Editing a minibinder against an actinomycete beta helix protein

The target was a right-handed beta helix domain-containing protein from Actinomycetes.

Target sequence: MIDAKTIAGSLTVAAPNVTVSRSSIVGTVGVASGGSLTIKDTMIDAGNKEGTGLGETDFVAERVHIVGGNRSINCAEDCTVKDSYVHGQFKDLSGYYHESGIRMGMNSQILHNTIACDAPDVPPEAGCSAPLTGYGDFGPVQNNLIQNNLFKATPAWFCAYGGSSAGKPYSGQARNIRFIDNVFERGTTGKCGRGGPITDFDRNAPGNEWTGNTYDDGAVARP

Starting binder: MKDPEKMTIEELEELFERLKEEFPRKIDDVAEVQRFMDQQGKSPKGLRLAVRRLEALLKILKKE

Predicted starting complex, target first:
């Protein structure tokens, strides 16, 4: 158990049932194979460089605040993120790293969070991909519940990717991706991102659902 | 290419550095998979996930 600590450095969780609470971590938190983590009431600052604040499997995060890095949370498999705030991803002066808030993969619950990606564009291609991503590039995007979240308006084209991005190896295997009762900030574009609240969401994939999602003025947000 | 499951840590590091140099427009994908591979432990689940991600990355990069 790690409780009420200030840690300068990254944590690798290699044992089951590790807990972290009321802590401040300047570094990244990774759950290695065979580990599992409950982290709560904790701040993670992944720094002014590429990196994933919290990842990649077998964790529950509650009331976590993450800044820095290019990806705040990677939920590749078997994770829960609730009551948390991700934002403040690093500005990549090299011009190539894409940033995001939460990347969903398989078996995630993303519940009642404030999800942002607010890193600025840097040519030729650095900048936010979205507050929430899931493409089908490194594995199927399946069995994800995205419920009661606030998606902050973003400089990105979209506030979410829905698991079925064209040309990805696993894009045809999207299923059970459920966006329920989320609120999307309109922001300066009126649409959360430049082009909308979500892209690459296949409403015909088995079990995919888009229900009760609205803009912050109460209007219906459509996929 | 050598089976990723049989590569040493040094061989993997060299592979990822070469991929970052060859594919600068995919550097975030290369770095993300490298981080996931670096988290490999002793469980069959972790190894399976890591190999799957590396294979997908190489397929994506082949299209470049």
């Amino acid at each position: 158990m790690i409780d009420a600590k200030t840690i300068a450095g990254s944590l690798t969780v290699a044992a089951p049932n590790v807990t972290v609470s009321r802590s401040s971590i300047v570094g990244t938190v990774g759950v290695a194979s065979g580990g599992s983590l409950t982290i709560k009431d904790t701040m993670i600052d992944a720094g002014n460089k590429e990196g994933t604040g919290l990842g990649e499997t077998d964790f529950v995060a509650e009331r976590v605040h993450i800044v820095g890095g290019n990806r705040s949370i990677n939920c590749a498999e078997d994770c829960t993120v609730k009551d948390s705030y991700v934002h403040g991803q690093f500005k990549d002066l090299s011009g190539y790293y894409h940033e995001s808030g939460i990347r969903m993969g398989m078996n995630s619950q993303i519940l009642h969070n404030t999800i942002a990606c607010d890193a600025p564009d840097v040519p030729p291609e650095a900048g936010c991909s979205a507050p929430l991503t899931g493409y089908g590039d490194f594995g199927p995007v399946q069995n994800n519940l995205i419920q009661n979240n606030l998606f902050k308006a973003t400089p990105a084209w979209f506030c979410a990717y829905g698991g079925s991005s064209a040309g990805k190896p696993y894009s045809g295997q999207a299923r059970n991706i459920r966006f329920i009762d989320n609120v999307f900030e309109r922001g300066t574009t009126g649409k959360c991102g430049r082009g909308g609240p979500i892209t690459d969401f296949d409403r015909n994939a088995p079990g995919n659902e888009w229900t009760g999602n609205t803009y912050d003025d109460g209007a219906v947000a459509r996929p | 290419m050598k089976d990723p499951e049989k590569m040493t840590i040094e061989e993997l590091e060299e592979l990822f550095e070469r991929l970052k140099e060859e594919f600068p427009r995919k550097i975030d994908d290369v770095a993300e998979v490298q981080r996931f591979m670096d988290q490999q432990g002793k469980s069959p689940k972790g190894l399976r996930l890591a190999v799957r991600r590396l294979e997908a990355l190489l397929k994506i990069l082949k299209k470049e």

All structures and binding outcomes described here were computed, and none was measured.

The first design carried R25M+I27A+Q39R, and as a result much of the starting binder's predicted affinity was lost. Binder Arg25, in a loop, had formed a salt bridge with target Glu125. In binder helix 2, Ile27 had rested against the target's Tyr96 and Tyr97, and Gln39 had shared a backbone hydrogen bond with target Ser33. The variant could not be placed reliably. Losing both a charge pair and nonpolar bulk may have hurt, but no edit was isolated.

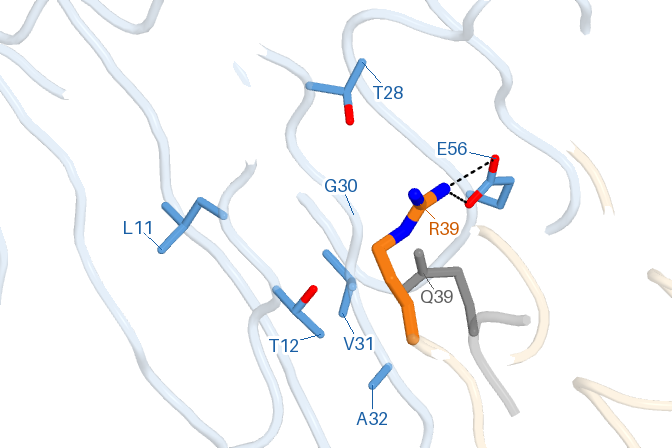
Q39R near target Gly30, Val31 and Glu56, with the old side chain gray, the new one orange and target residues blue. In every panel, a dashed line is a polar contact in that particular model; a bond that most other predictions lack is treated as absent in the text.

The next change was R35F+F36L+R53D, and the modelled verdict was strongly destabilizing for binding. The binder's Arg35 and Phe36, in helix 2, had both lain against target Glu56, while its Arg53, in helix 3, had hydrogen-bonded to the backbone of target Phe138. No dependable complex emerged. Removing arginines and adding a carboxylate plausibly suited this acidic surface poorly.

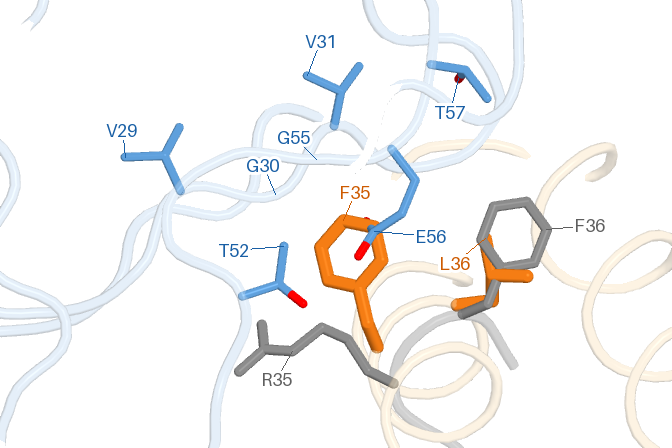
R35F+F36L laid onto the earlier pose, near target Thr52, Glu56 and Thr57.

For I27K+R53M+A56G, the predicted outcome against the running best was a wash. Binder Lys27 gave up the isoleucine's contacts with target Tyr96 and Tyr97. In binder helix 3, Met53 still leaned on target Phe138 without the hydrogen bond, and Gly56 only grazed that residue. Methionine may have stood in for the nonpolar stem of arginine. The starting binder remained the running best.

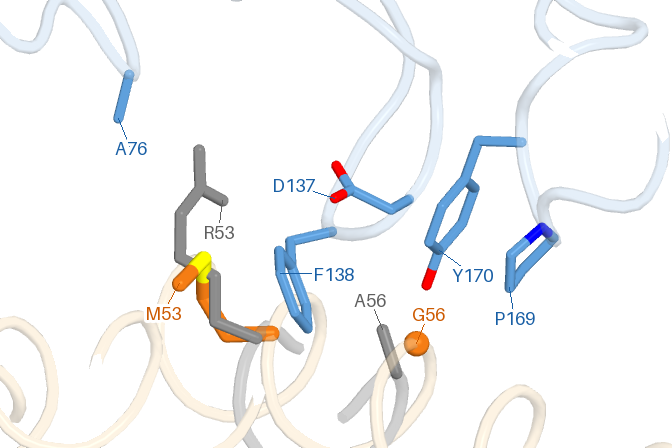
A56G+R53M beside target Phe138, Pro169 and Tyr170.

The single edit P24K underperformed the running best in predicted binding. Binder Pro24 had sat against target Tyr96, and with lysine the binding mode became uncertain. Proline restricts the backbone and offers a compact surface to an aromatic ring, so either loop shape or packing could have suffered.

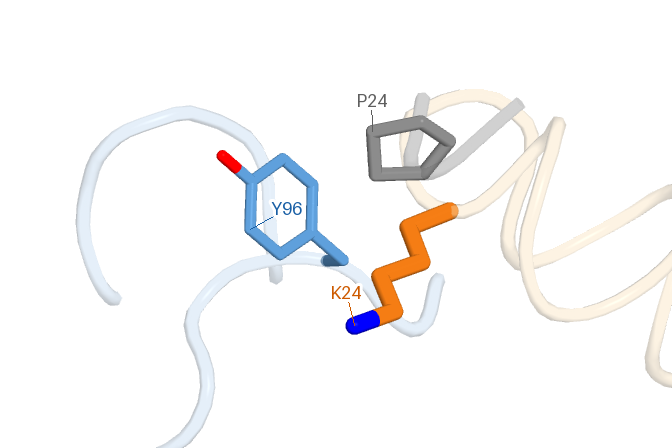
P24K laid onto the earlier pose, beside target Tyr96.

As a result of Q40K, predicted affinity toward the target was gained. Binder Gln40, late in helix 2, had only brushed target Ser33, and the lysine found no consistent partner in this design, so the contacts did not explain the gain. A general attraction to the acidic target was one possibility. Q40K was carried forward in the new running best.

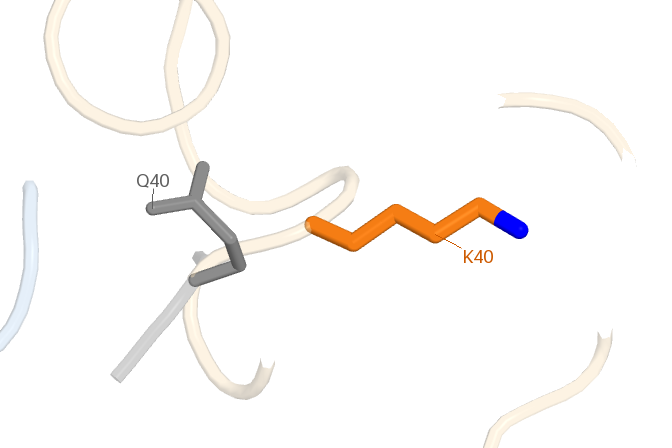
Q40K with the old binder laid onto the new pose and no target residue close enough to draw.

The change R52F was computed to be strongly destabilizing for binding. Binder Arg52, in helix 3, had lain against target Pro140 and Tyr170. Although phenylalanine can pair well with such rings, the variant had no well-defined placement, suggesting that charge or flexibility mattered more here than added nonpolar surface.

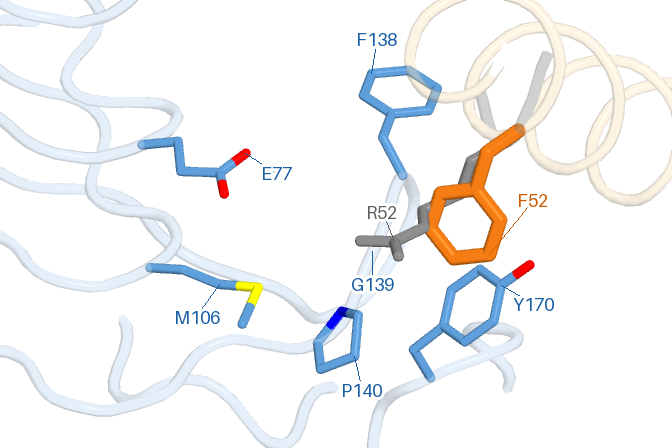
R52F near target Glu77, Pro140 and Tyr170.

Compared with the running best, the predicted outcome for A31S+D38R+L57F was a loss. In binder helix 2, Ser31 made a hydrogen bond to target Tyr97, which alanine had hardly reached, and position 38 had no lasting contact before or after. In binder helix 3, Phe57 only skimmed target Phe138, where leucine had packed. The looser contact might have outweighed the new bond, though the edits were not separated.

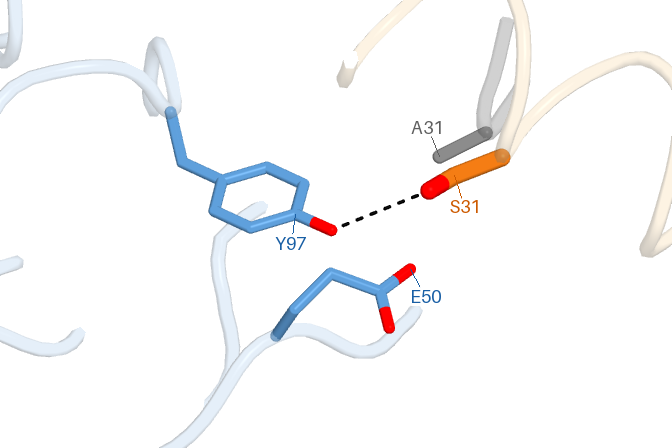
A31S beside target Glu50 and Tyr97.

The set E5K+A31S+L49R far outperformed the running best in predicted binding. Binder Leu49, in helix 3, had made only glancing contact with target Thr57 and Glu77, whereas arginine formed a salt bridge with that glutamate. Binder Ser31 again bonded to target Tyr97, and binder Lys5, in a loop, had no regular partner. Other contacts shifted, including loss of the bridge from binder Lys45 to target Asp58. Placing a long cation beside a carboxylate seemed the likeliest benefit, but the credit belonged to the set. All three edits were carried forward.

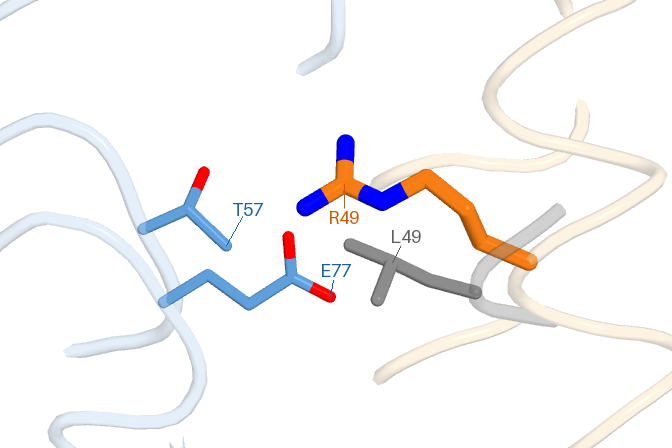
L49R beside target Thr57 and Glu77.

With P4L+R49L+R53F, a great deal of predicted affinity was lost. The binder's loop residue Pro4 had made no stable contact, but its Arg49 and Arg53 had both been paired with target Glu77. The variant gave no trustworthy pose, perhaps because nonpolar side chains left that carboxylate without those partners.

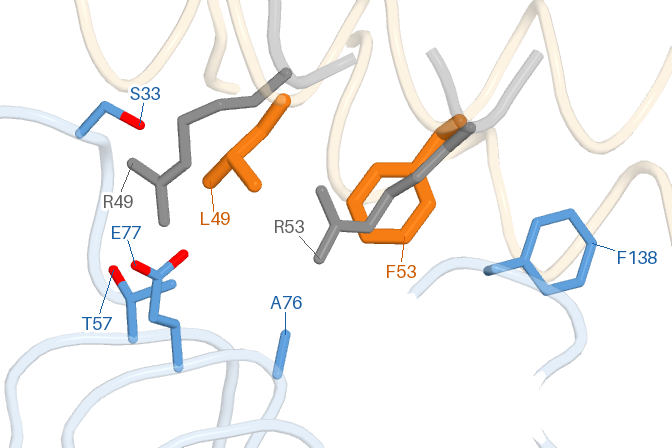
R53F+R49L near target Glu77 and Phe138.

For the change I9P+I27A+A56R, the modelled verdict was strongly destabilizing for binding. Binder Ala27 kept contact with target Tyr97 but not Tyr96. Binder Arg56 lay against target Pro169 and Tyr170, giving up alanine's contact with target Phe138, and binder Ile60 came away from target Pro169. Crowding by the arginine was one possible cause. Binder Pro9 did not engage the target but could have disrupted helix 1.

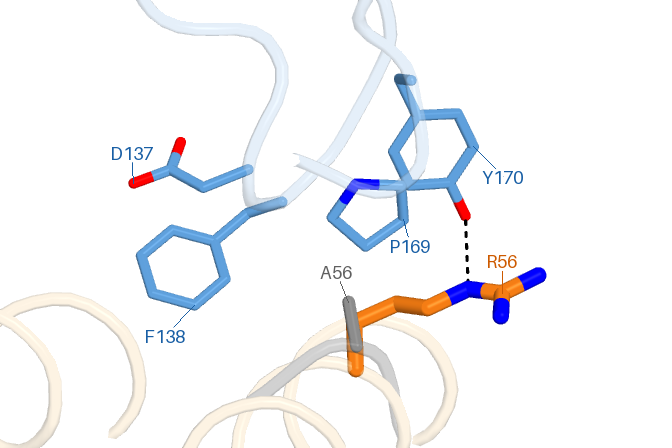
A56R among target Asp137, Phe138, Pro169 and Tyr170.

The predicted outcome for D38R+R52K+L57F, relative to the running best, was a gain. Binder Arg38 had no fixed partner, binder Lys52 grazed target Tyr170 as arginine had, and binder Phe57 this time packed against target Phe138. Elsewhere, the binder's Glu32 and Arg35 gained hydrogen bonds to target Asn74 and the Thr52 backbone, respectively, while its Arg53 lost the bridge to target Glu77. D38R+L57F had earlier been part of a losing design, so their effect may have depended on the surrounding sequence, or R52K may have supplied the gain. All three edits joined the running best.

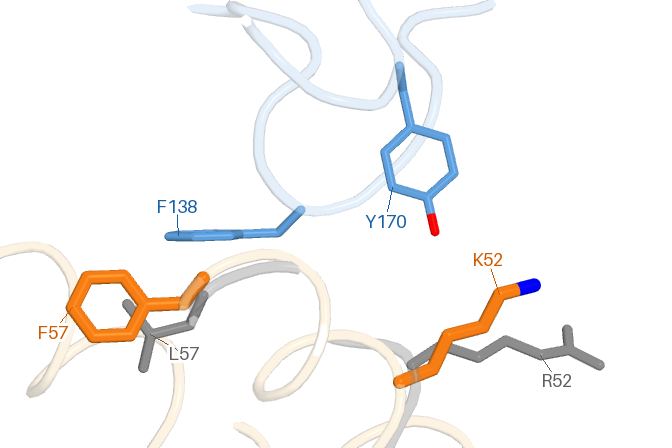
R52K+L57F beside target Phe138 and Tyr170.

The edit P24L fell far short of the running best in predicted binding. Where binder Pro24 had rested on target Tyr96, leucine yielded no convincing complex. Since a charged and a nonpolar replacement had both fared badly, proline's ring shape or its restraint of the loop probably mattered more than hydrophobicity alone.

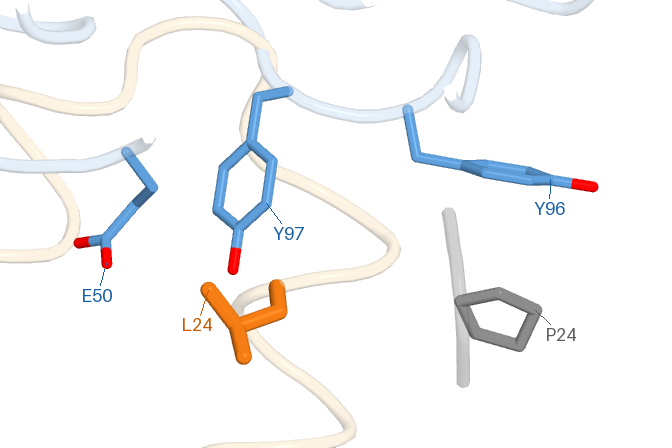
P24L laid onto the earlier pose, near target Glu50, Tyr96 and Tyr97.

As a result of D28E+F36Y+A56R, predicted affinity dropped sharply. Binder Asp28, early in helix 2, had hydrogen-bonded to target Asn70 and paired with target Arg71. Binder Phe36 had lain on target Glu56, and binder Ala56 had lightly touched the target loops around Phe138 and Pro169. The variant's position was unresolved. Each edit enlarged a side chain, so poor fit was plausible at any of these sites.

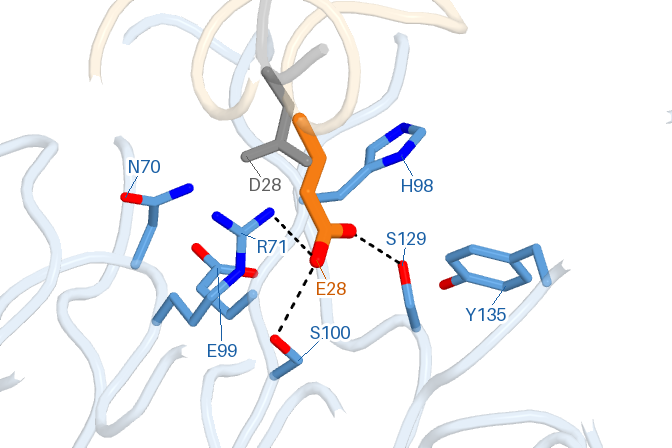
D28E near target Asn70, Arg71 and His98.

The change Q39M+K52L+F57Y was modelled as strongly destabilizing for binding. Binder Met39 kept glutamine's contact with target Gly30 and added a backbone hydrogen bond to target Ser33, while binder Tyr57 stayed against target Phe138. Binder Leu52 lost only a faint contact with target Tyr170. These small shifts did not explain so large a drop, though the lost positive charge may have contributed.

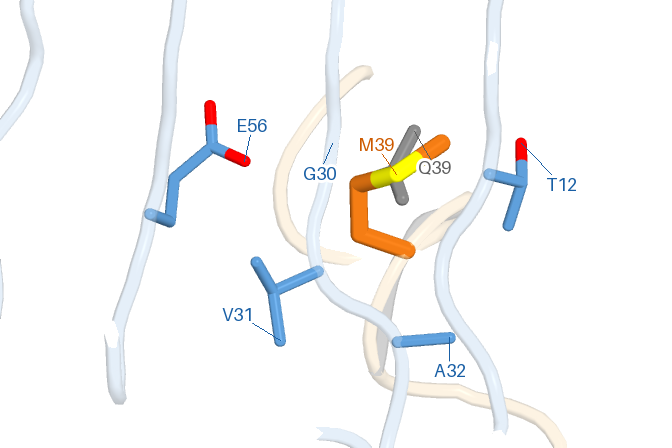
Q39M near target Thr12, Gly30 and Ala32.

For K52V alone, the predicted outcome against the running best was a large loss. Binder Val52 brushed target Tyr170 much as lysine had, so the contacts again offered no explanation. Valine is a poor helix former, but the losses with phenylalanine and with the leucine-containing set pointed to a shared need for a long, positive side chain.

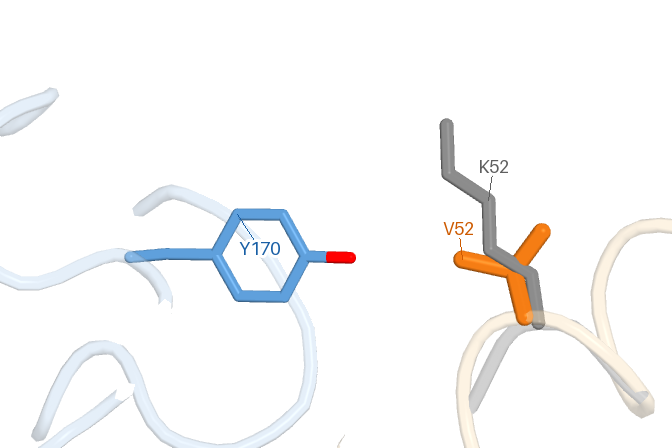
K52V beside target Tyr170.

The set S31W+R53F+K63R greatly underperformed the running best in predicted binding. Binder Ser31 had bonded to target Tyr97, binder Arg53 had leaned on target Phe138, and binder Lys63, at the end of helix 3, had just reached target Gly167. No reliable arrangement was found. Tryptophan may have been too bulky for the serine's place, although R53F had also appeared in an earlier losing set.

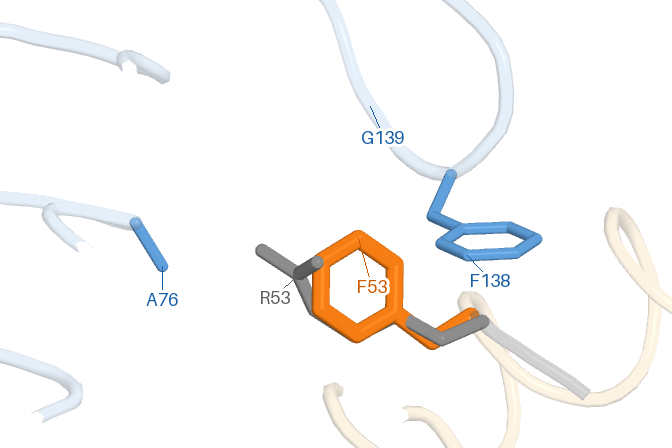
R53F laid onto the earlier pose, near target Ala76, Phe138 and Gly139.

The best design overall carried E5K+A31S+D38R+Q40K+L49R+R52K+L57F. It was predicted to bind far better than the starting binder, with a confidently modelled interface.

Final binder: MKDPKKMTIEELEELFERLKEEFPRKIDDVSEVQRFMRQKGKSPKGLRRAVKRLEAFLKILKKE

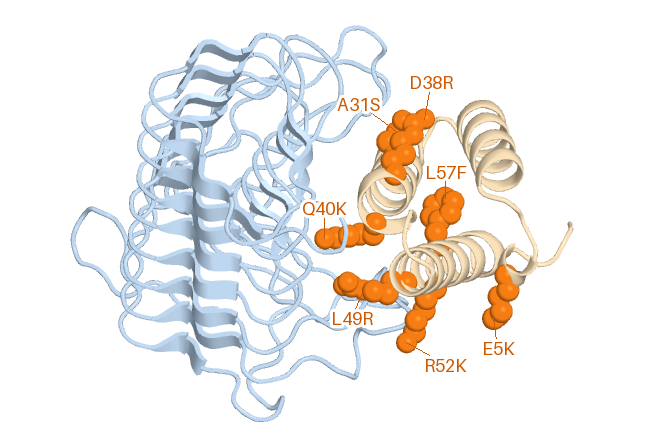
The whole final complex, with the target pale blue, the binder pale orange and side chains that differ from the start as orange spheres.

In the binder's loop and the start of helix 2, the predictions favored proline at 24 against target Tyr96. The best design also kept Arg25 paired with target Glu125 and Ile27 against the target's Tyr96 and Tyr97, although lysine at 27 was tolerated in one set.

Along binder helix 2, the favored design matched local charge. Its acidic Asp28 and Glu32 met target Arg71, the latter also reaching target Arg103, while its Arg35 paired with target Glu56 and its Phe36 packed there. A small hydroxyl side chain at 31 bonded to target Tyr97. Binder Lys40, the only gain traced to a single edit, hydrogen-bonded to target Thr57 and the Val31 backbone in the final complex.

In binder helix 3, the predictions favored arginine at 49 facing target Glu77, and lysine or arginine at 52. Target Phe138 was covered by nonpolar surface from the binder's Val33 and Phe57 and by a long, flexible side chain at 53, with binder Ile60 against target Pro169. The clearest things to avoid were replacing binder Pro24 and making position 52 hydrophobic. Alanine at 27, phenylalanine or aspartate at 53 and arginine at 56 also looked unfavorable, but were tried only alongside other edits.